The target was an RCK N-terminal domain-containing protein from Chloroflexota.

Target sequence: MLDSEETDNSMRETENSRRGPIYRARRALIVGCGETGAALATRLSDSGNIIKVLDLDPASFELLPPRRIETTRIVPVVGDGTREGDLRRASAHEVDVMIATTGTSPINILASQIGLHIIRVPKVLCLIEEEPIMEIYRSLGIHVISRLHLTVGTLFEETMS

Starting minibinder: NEIIKEFVEALKEVRTTDDYIEVLREFLKKLKESENPENYKEFIAVVAEALKILEENKEEDEE

In silico complex, binder last:
Amino acid sequence: MLDSEETDNSMRETENSRRGPIYRARRALIVGCGETGAALATRLSDSGNIIKVLDLDPASFELLPPRRIETTRIVPVVGDGTREGDLRRASAHEVDVMIATTGTSPINILASQIGLHIIRVPKVLCLIEEEPIMEIYRSLGIHVISRLHLTVGTLFEETMS
Amino acid sequence: NEIIKEFVEALKEVRTTDDYIEVLREFLKKLKESENPENYKEFIAVVAEALKILEENKEEDEE
């Protein structure tokens, strides 16, 4: 009387480790490898995506998990996000989404506009902190994100809950 | 706002970095010459910075 349950359990564990919402793997370019860009790259790579991270300063890539770099799940690229050639060298013309998340809103806006209007990236996210200009860039089709709005929104909800 | 609307429409036609530089130059001029340019202070600053970066990049590439 041999019990085949052990074999079935082993195969179910393999299948279960792959279960959950099925997302299509995205190819993403992150412009800026500061704290936000590095954390985003790490989290996206944990979800099965392929990430390129562009930064002027190669020391910034020390924020990235070394195993993800070694396995090419995150590919650091040294370059300037305000230059179309550098964005293309980081595969901007092949990605599904580009995220401009440097610490400088004018740089983020410029990179985002090159990505959206010139390279024609299908989806562009951009950190903009200046309230008066956010709606302008939203009207162009850029997904504008504000750290201040997110932080205040979360603090408000936690205060009122 | 007509100036902002014109800017948005012009950007939809941009295909190259040179196109973008020209749009930024024209739009920056219109903002500074408007009746109340102080109302556009933050936008002027962002556009001017973008134009400066793009022009410097172009000069370096053409050396």
């Amino acid at each position: 009387m041999l019990d085949s349950e052990e074999t079935d359990n082993s195969m179910r564990e393999t299948e279960n480790s792959r279960r959950g919402p099925i997302y299509r793997a995205r190819r993403a370019l992150i412009v800026g490898c500061g704290e936000t860009g590095a954390a985003l790259a790490t989290r996206l790579s944990d979800s099965g995506n392929i990430i390129k991270v562009l930064d002027l300063d190669p020391a910034s890539f020390e924020l990235l998990p070394p195993r993800r770099i070694e396995t090419t799940r995150i590919v650091p690229v040294v370059g300037d996000g305000t230059r179309e050639g550098d964005l293309r060298r980081a595969s901007a013309h092949e990605v599904d989404v580009m995220i401009a998340t440097t610490g400088t809103s004018p740089i983020n806006i410029l990179a985002s506009q090159i990505g959206l209007h010139i390279i024609r990236v299908p989806k562009v996210l951009c950190l903009i902190e200046e309230e008066p200009i956010m709606e302008i860039y939203r009207s162009l089709g850029i997904h504008v994100i504000s750290r201040l709005h997110l932080t205040v929104g979360t603090l408000f909800e936690e205060t009122m809950s | 706002n007509e100036i902002i609307k014109e800017f948005v429409e012009a950007l939809k036609e941009v295909r190259t970095t040179d196109d973008y530089i020209e749009v930024l130059r024209e739009f920056l001029k219109k903002l500074k010459e408007s009746e109340n340019p102080e109302n556009y202070k933050e936008f002027i600053a962002v556009v001017a910075e973008a134009l400066k970066i793009l022009e410097e990049n172009k000069e370096e590439d053409e050396e």

All structures and binding outcomes here were predicted by computation, and none came from an experiment.

The first variant changed the binder's glutamate 42 to valine in helix 3, where Glu42 had rested against the target's Pro132. Compared with the starting design, predicted binding was far worse. Val42 kept that contact and also reached the target's Glu130, so the contacts did not explain the drop. Valine's low preference for helices may have contributed.

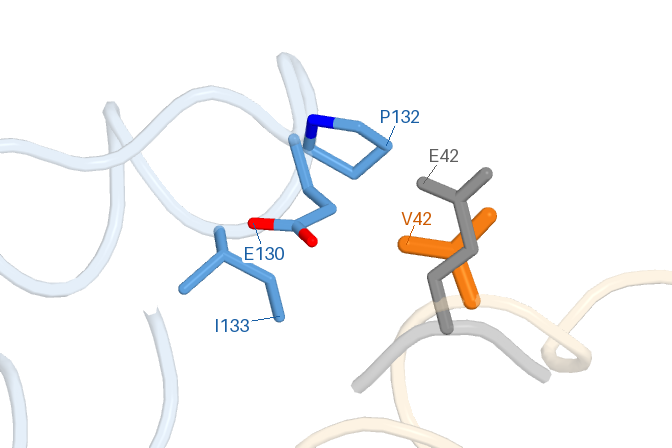
Glutamate 42 to valine, with the old side chain in gray, the new one in orange, and the target's Glu130, Pro132 and Ile133 in blue. Throughout, dashed lines are the polar contacts of just the one model drawn; the description keeps to bonds found in a majority of the models.

One turn along, the binder's valine 46, which lay against the target's Ile109 and Ile133, was changed to isoleucine. The prediction classed this replacement as preserving affinity. Ile46 kept both partners and added the target's Pro106, which suggested room for an extra methyl group but little reward for it. The starting sequence remained the working design.

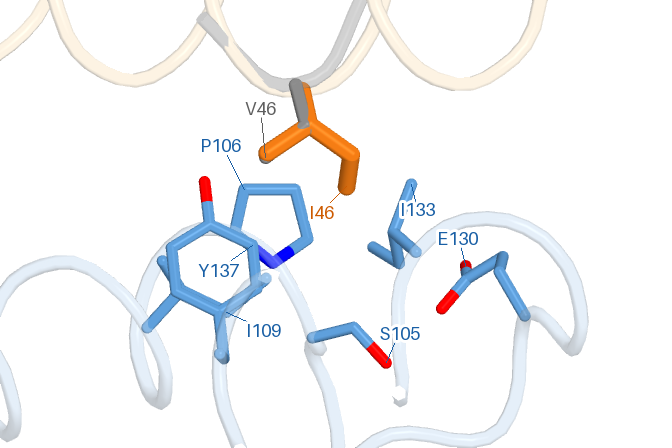
Valine 46 to isoleucine, among target residues including Pro106, Ile109 and Ile133.

In the loop after the binder's first helix, arginine 15 was changed to methionine. Arg15 had touched the target's Arg120, placing two positive charges close together. With this replacement, binding was expected to fall sharply. The variant could not be placed reliably on the target, so it was unclear why removing an apparent repulsion cost so much.

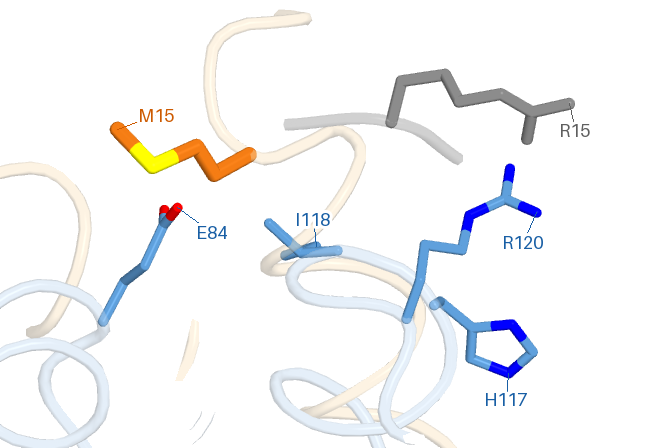
Arginine 15 to methionine, overlaid on the earlier design's pose, with the target's Glu84, His117, Ile118 and Arg120.

Near the end of helix 3, the binder's aspartate 61, which formed a salt bridge with the target's Arg83, was changed to serine. This yielded a much looser binder in the prediction. Ser61 only grazed Arg83, although the missing salt bridge was not necessarily the cause of so large a drop.

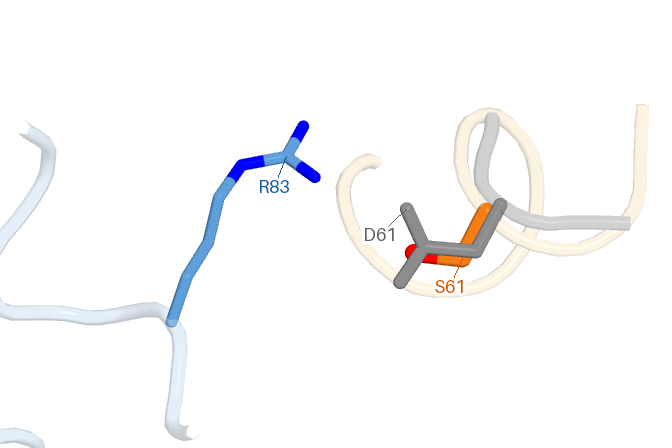
Aspartate 61 to serine, beside the target's Arg83.

The binder was next altered by changing asparagine 57 to leucine in helix 3. Asn57 had made hydrogen bonds to the target's Thr82, including its backbone, and to Arg83, against which it also rested. The modelled grip loosened greatly, and no dependable bound arrangement emerged. Leucine resembles asparagine in size, but its side chain cannot form hydrogen bonds, so those bonds probably helped locate the helix.

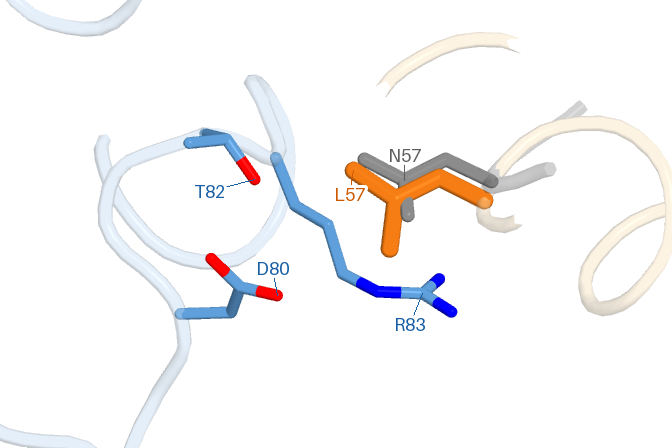
Asparagine 57 to leucine, with the target's Asp80, Thr82 and Arg83.

Back in the binder's loop, threonine 16, which just brushed the target's Ile118, was changed to leucine. The variant was a far weaker predicted binder than the working design, and its position on the target was uncertain. So faint a contact could hardly explain this; threonine may instead have supported the loop's shape or the start of helix 2.

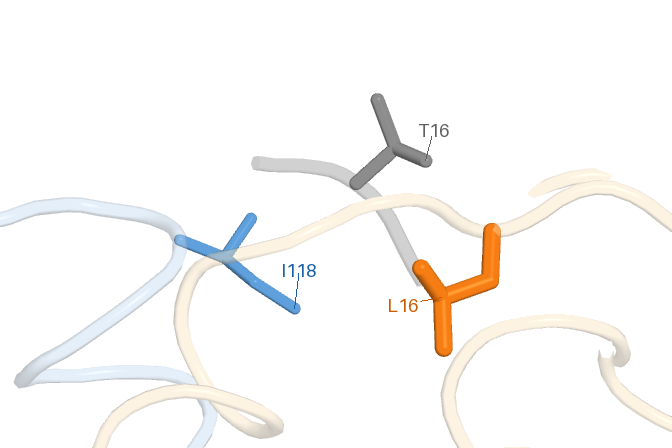
Threonine 16 to leucine, overlaid on the earlier design's pose, near the target's Ile118.

In the middle of helix 3, the binder's alanine 50 was changed to glutamate. Ala50 had scarcely reached the target's Leu110. Against the working design, computed binding was far better. Glu50 settled against Leu110, probably because its longer carbon stem spanned a gap that alanine left open.

Other contacts shifted too. The binder's Phe7 moved from the target's Ile136 to Leu140, its Val46 traded the target's Ile133 for Tyr137, and its Phe43 also left Ile133, so some of the gain may have come from a reseated interface. This variant became the working design.

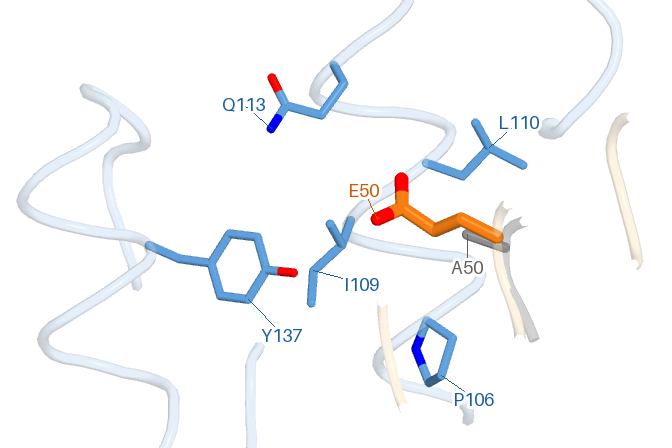
Alanine 50 to glutamate, with the target's Pro106, Ile109, Leu110, Gln113 and Tyr137.

In helix 2, the binder's threonine 17 was changed to arginine. In the working design, Thr17 made only glancing contact with the target's Glu84 and Ile118. The replacement was predicted to lower affinity. Arg17 merely skimmed Ile118 and formed no salt bridge with Glu84, while the binder's Val14 lost its hold on Ile118. The long, charged side chain may have disturbed the neighboring loop.

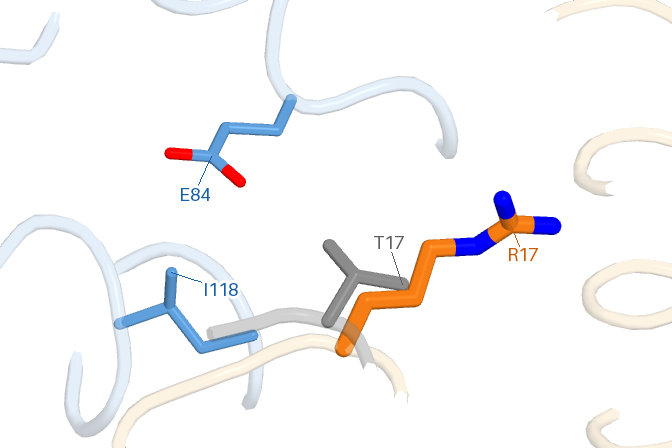
Threonine 17 to arginine, near the target's Glu84 and Ile118.

In helix 1, the binder's leucine 11 was changed to valine. Leu11 had leaned on the target's His117 and Leu140, with a hydrogen bond from its backbone to His117. With valine in place, predicted binding was enhanced. Val11 touched both residues without that bond.

Elsewhere, the binder's Phe7 returned from the target's Leu140 to Ile136, its Tyr20 gained a hydrogen bond to the target's Gln113, and its Glu42 reached the target's Glu130. The binder's Val14 and Val46 lost contact with the target's His117 and Ile109, respectively. The smaller side chain perhaps let the helices settle more favorably. Val11 joined Glu50 in the working design.

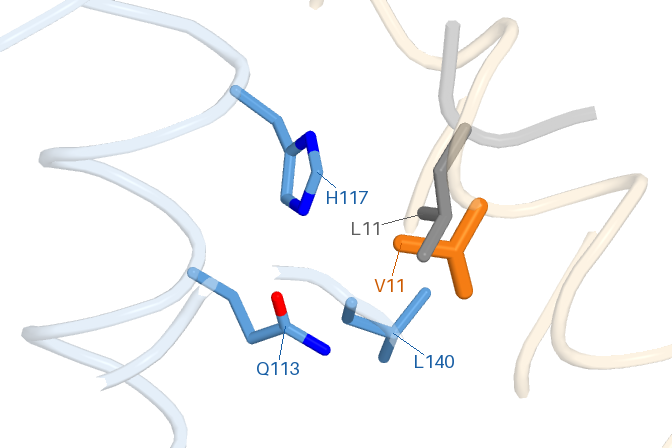
Leucine 11 to valine, with the target's Gln113, His117 and Leu140.

The binder's glutamate 50, by then in contact with the target's Pro106, Ile109 and Leu110, was changed to aspartate. This gave a binder computed to be about equivalent to the working design. Asp50 no longer reached Ile109, but the binder's Val46 picked up that contact, and its Arg15 touched the target's Arg120. These adjustments may have offset the shorter stem. Glu50 was kept.

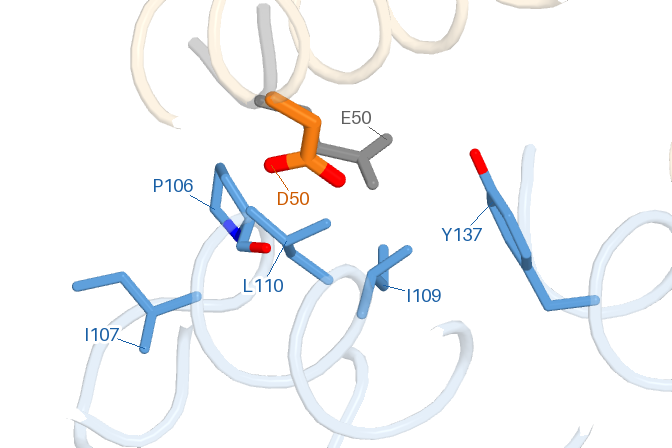
Glutamate 50 to aspartate, among target residues including Pro106, Ile109 and Leu110.

Another variant changed the binder's glutamate 50 to phenylalanine, at the same target patch of Pro106, Ile109 and Leu110. The predicted grip became far looser. Phe50 retained these partners and added the target's Tyr137, but the binder's Glu42, Phe43 and Val46 parted from the target's Glu130, Tyr137 and Pro106, respectively. The bulky ring probably made its own contacts at the expense of the rest of helix 3.

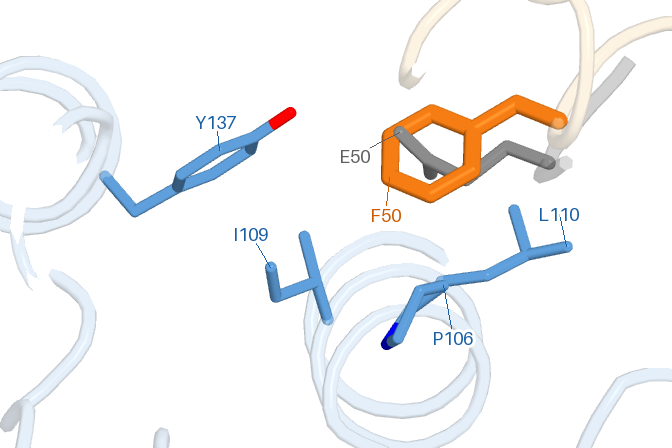
Glutamate 50 to phenylalanine, with the target's Pro106, Ile109, Leu110 and Tyr137.

The binder's aspartate 61, still paired with the target's Arg83, was then changed to alanine. The variant was comparable to the working design in modelled binding and was not carried forward. Ala61 had no lasting contact with the target, so the salt bridge appeared dispensable here. Serine's earlier cost might have reflected its weaker helix preference than alanine, or the different design in which it was tried.

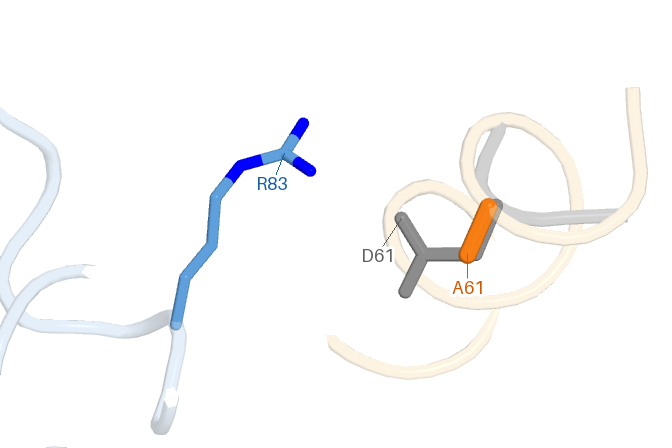
Aspartate 61 to alanine, beside the target's Arg83.

Changing the binder's aspartate 61 to leucine put a larger, nonpolar side chain in place of the same partner of the target's Arg83. Relative to the working design, predicted binding was about equal. Leu61 found no steady partner on the target. Like alanine, leucine suits a helix, which may have made up for the lost charge pair. Asp61 stayed.

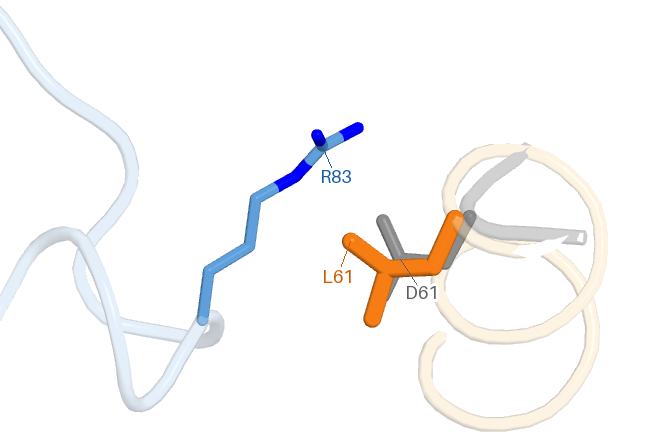
Aspartate 61 to leucine, beside the target's Arg83.

Also in helix 3, the binder's glutamate 49, which sat against the target's Pro106, was changed to aspartate. The computation marked this variant as retaining affinity. Asp49 still met Pro106 and carried the same charge, so side-chain length seemed to matter little here. The working design kept Glu49.

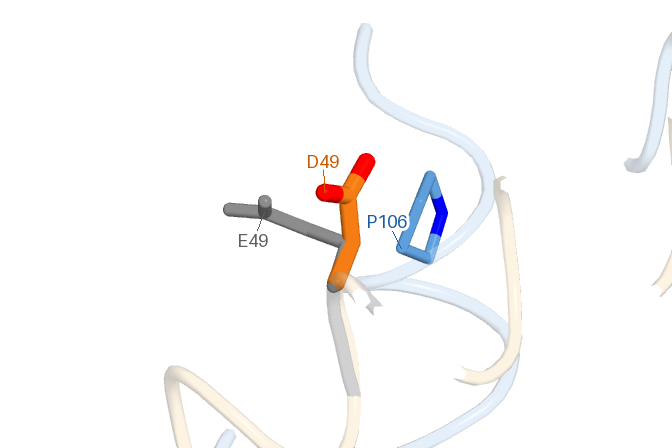
Glutamate 49 to aspartate, next to the target's Pro106.

The binder's phenylalanine 43, nestled from helix 3 against the target's Ile133, Ile136 and Tyr137, was changed to leucine. With this replacement, binding was expected to hold roughly steady. Leu43 reached the same residues, and the binder's Phe7 gained contact with the target's Leu140. The patch apparently accepted a sizeable hydrophobic group without requiring a ring. Phe43 was retained.

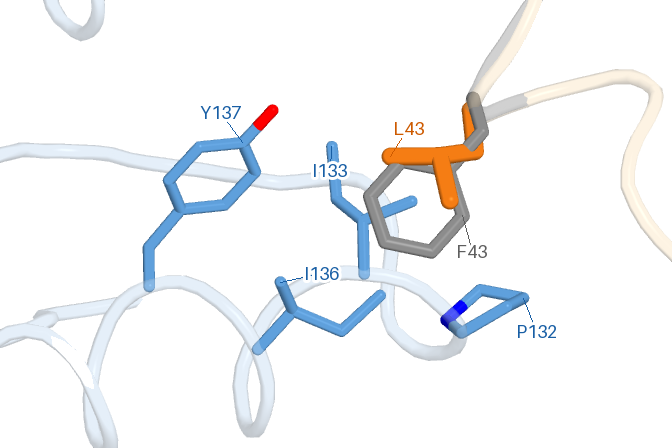
Phenylalanine 43 to leucine, with the target's Pro132, Ile133, Ile136 and Tyr137.

In helix 2, the binder's threonine 17, lightly touching the target's Glu84, Ile114 and Ile118, was changed to isoleucine. This yielded a binder predicted to be on a par with the working design. Ile17 made fuller contact with Ile114 and Ile118, and the binder's Arg15 met the target's Arg120. A compact, uncharged residue seemed to fit better than arginine had, but the added contact brought no clear gain, and Thr17 stayed.

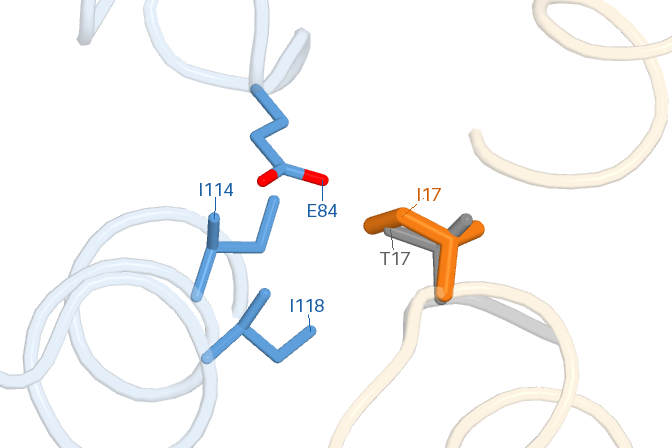
Threonine 17 to isoleucine, with the target's Glu84, Ile114 and Ile118.

The best design overall combined alanine 50 to glutamate with leucine 11 to valine. It was predicted to bind far better than the starting design, with a confidently modelled interface.

Final sequence: NEIIKEFVEAVKEVRTTDDYIEVLREFLKKLKESENPENYKEFIAVVAEELKILEENKEEDEE

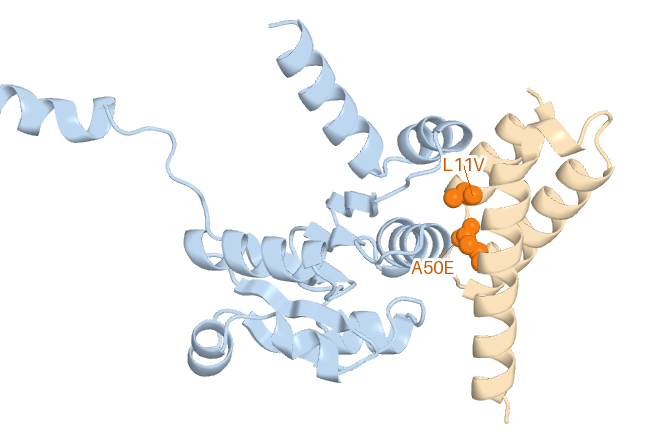
The whole final complex, with the target in pale blue, the binder in pale orange, and the replaced binder side chains Val11 and Glu50 as orange spheres.

Taken together, the predictions favored a binder that covered the target's hydrophobic helical surface without crowding it. The binder's Ile4, Phe7, Val8, Phe43 and Val46 covered the target patch of Ile133, Ile136, Tyr137 and Leu140, with leucine tolerated at position 43 and isoleucine at 46. The binder's Tyr20, Ile53 and Leu54 gathered around the target's Leu110, and Tyr20 also hydrogen-bonded to the target's Gln113. Glutamate or aspartate was favored at binder position 50, beside the target's Pro106 and Leu110, and valine was preferred over leucine at 11.

Around this core, the predictions favored keeping the binder's Asn57 for hydrogen bonds to the target's Thr82 and Arg83, along with the binder's Glu42, Arg15 and Thr16. Binder position 17 accepted threonine or isoleucine, and 61 accepted aspartate, alanine or leucine. The choices to avoid were a bulky ring at 50, arginine at 17, the nonpolar replacements tried at 15, 16, 42 and 57, and, at least in the starting design, serine at 61.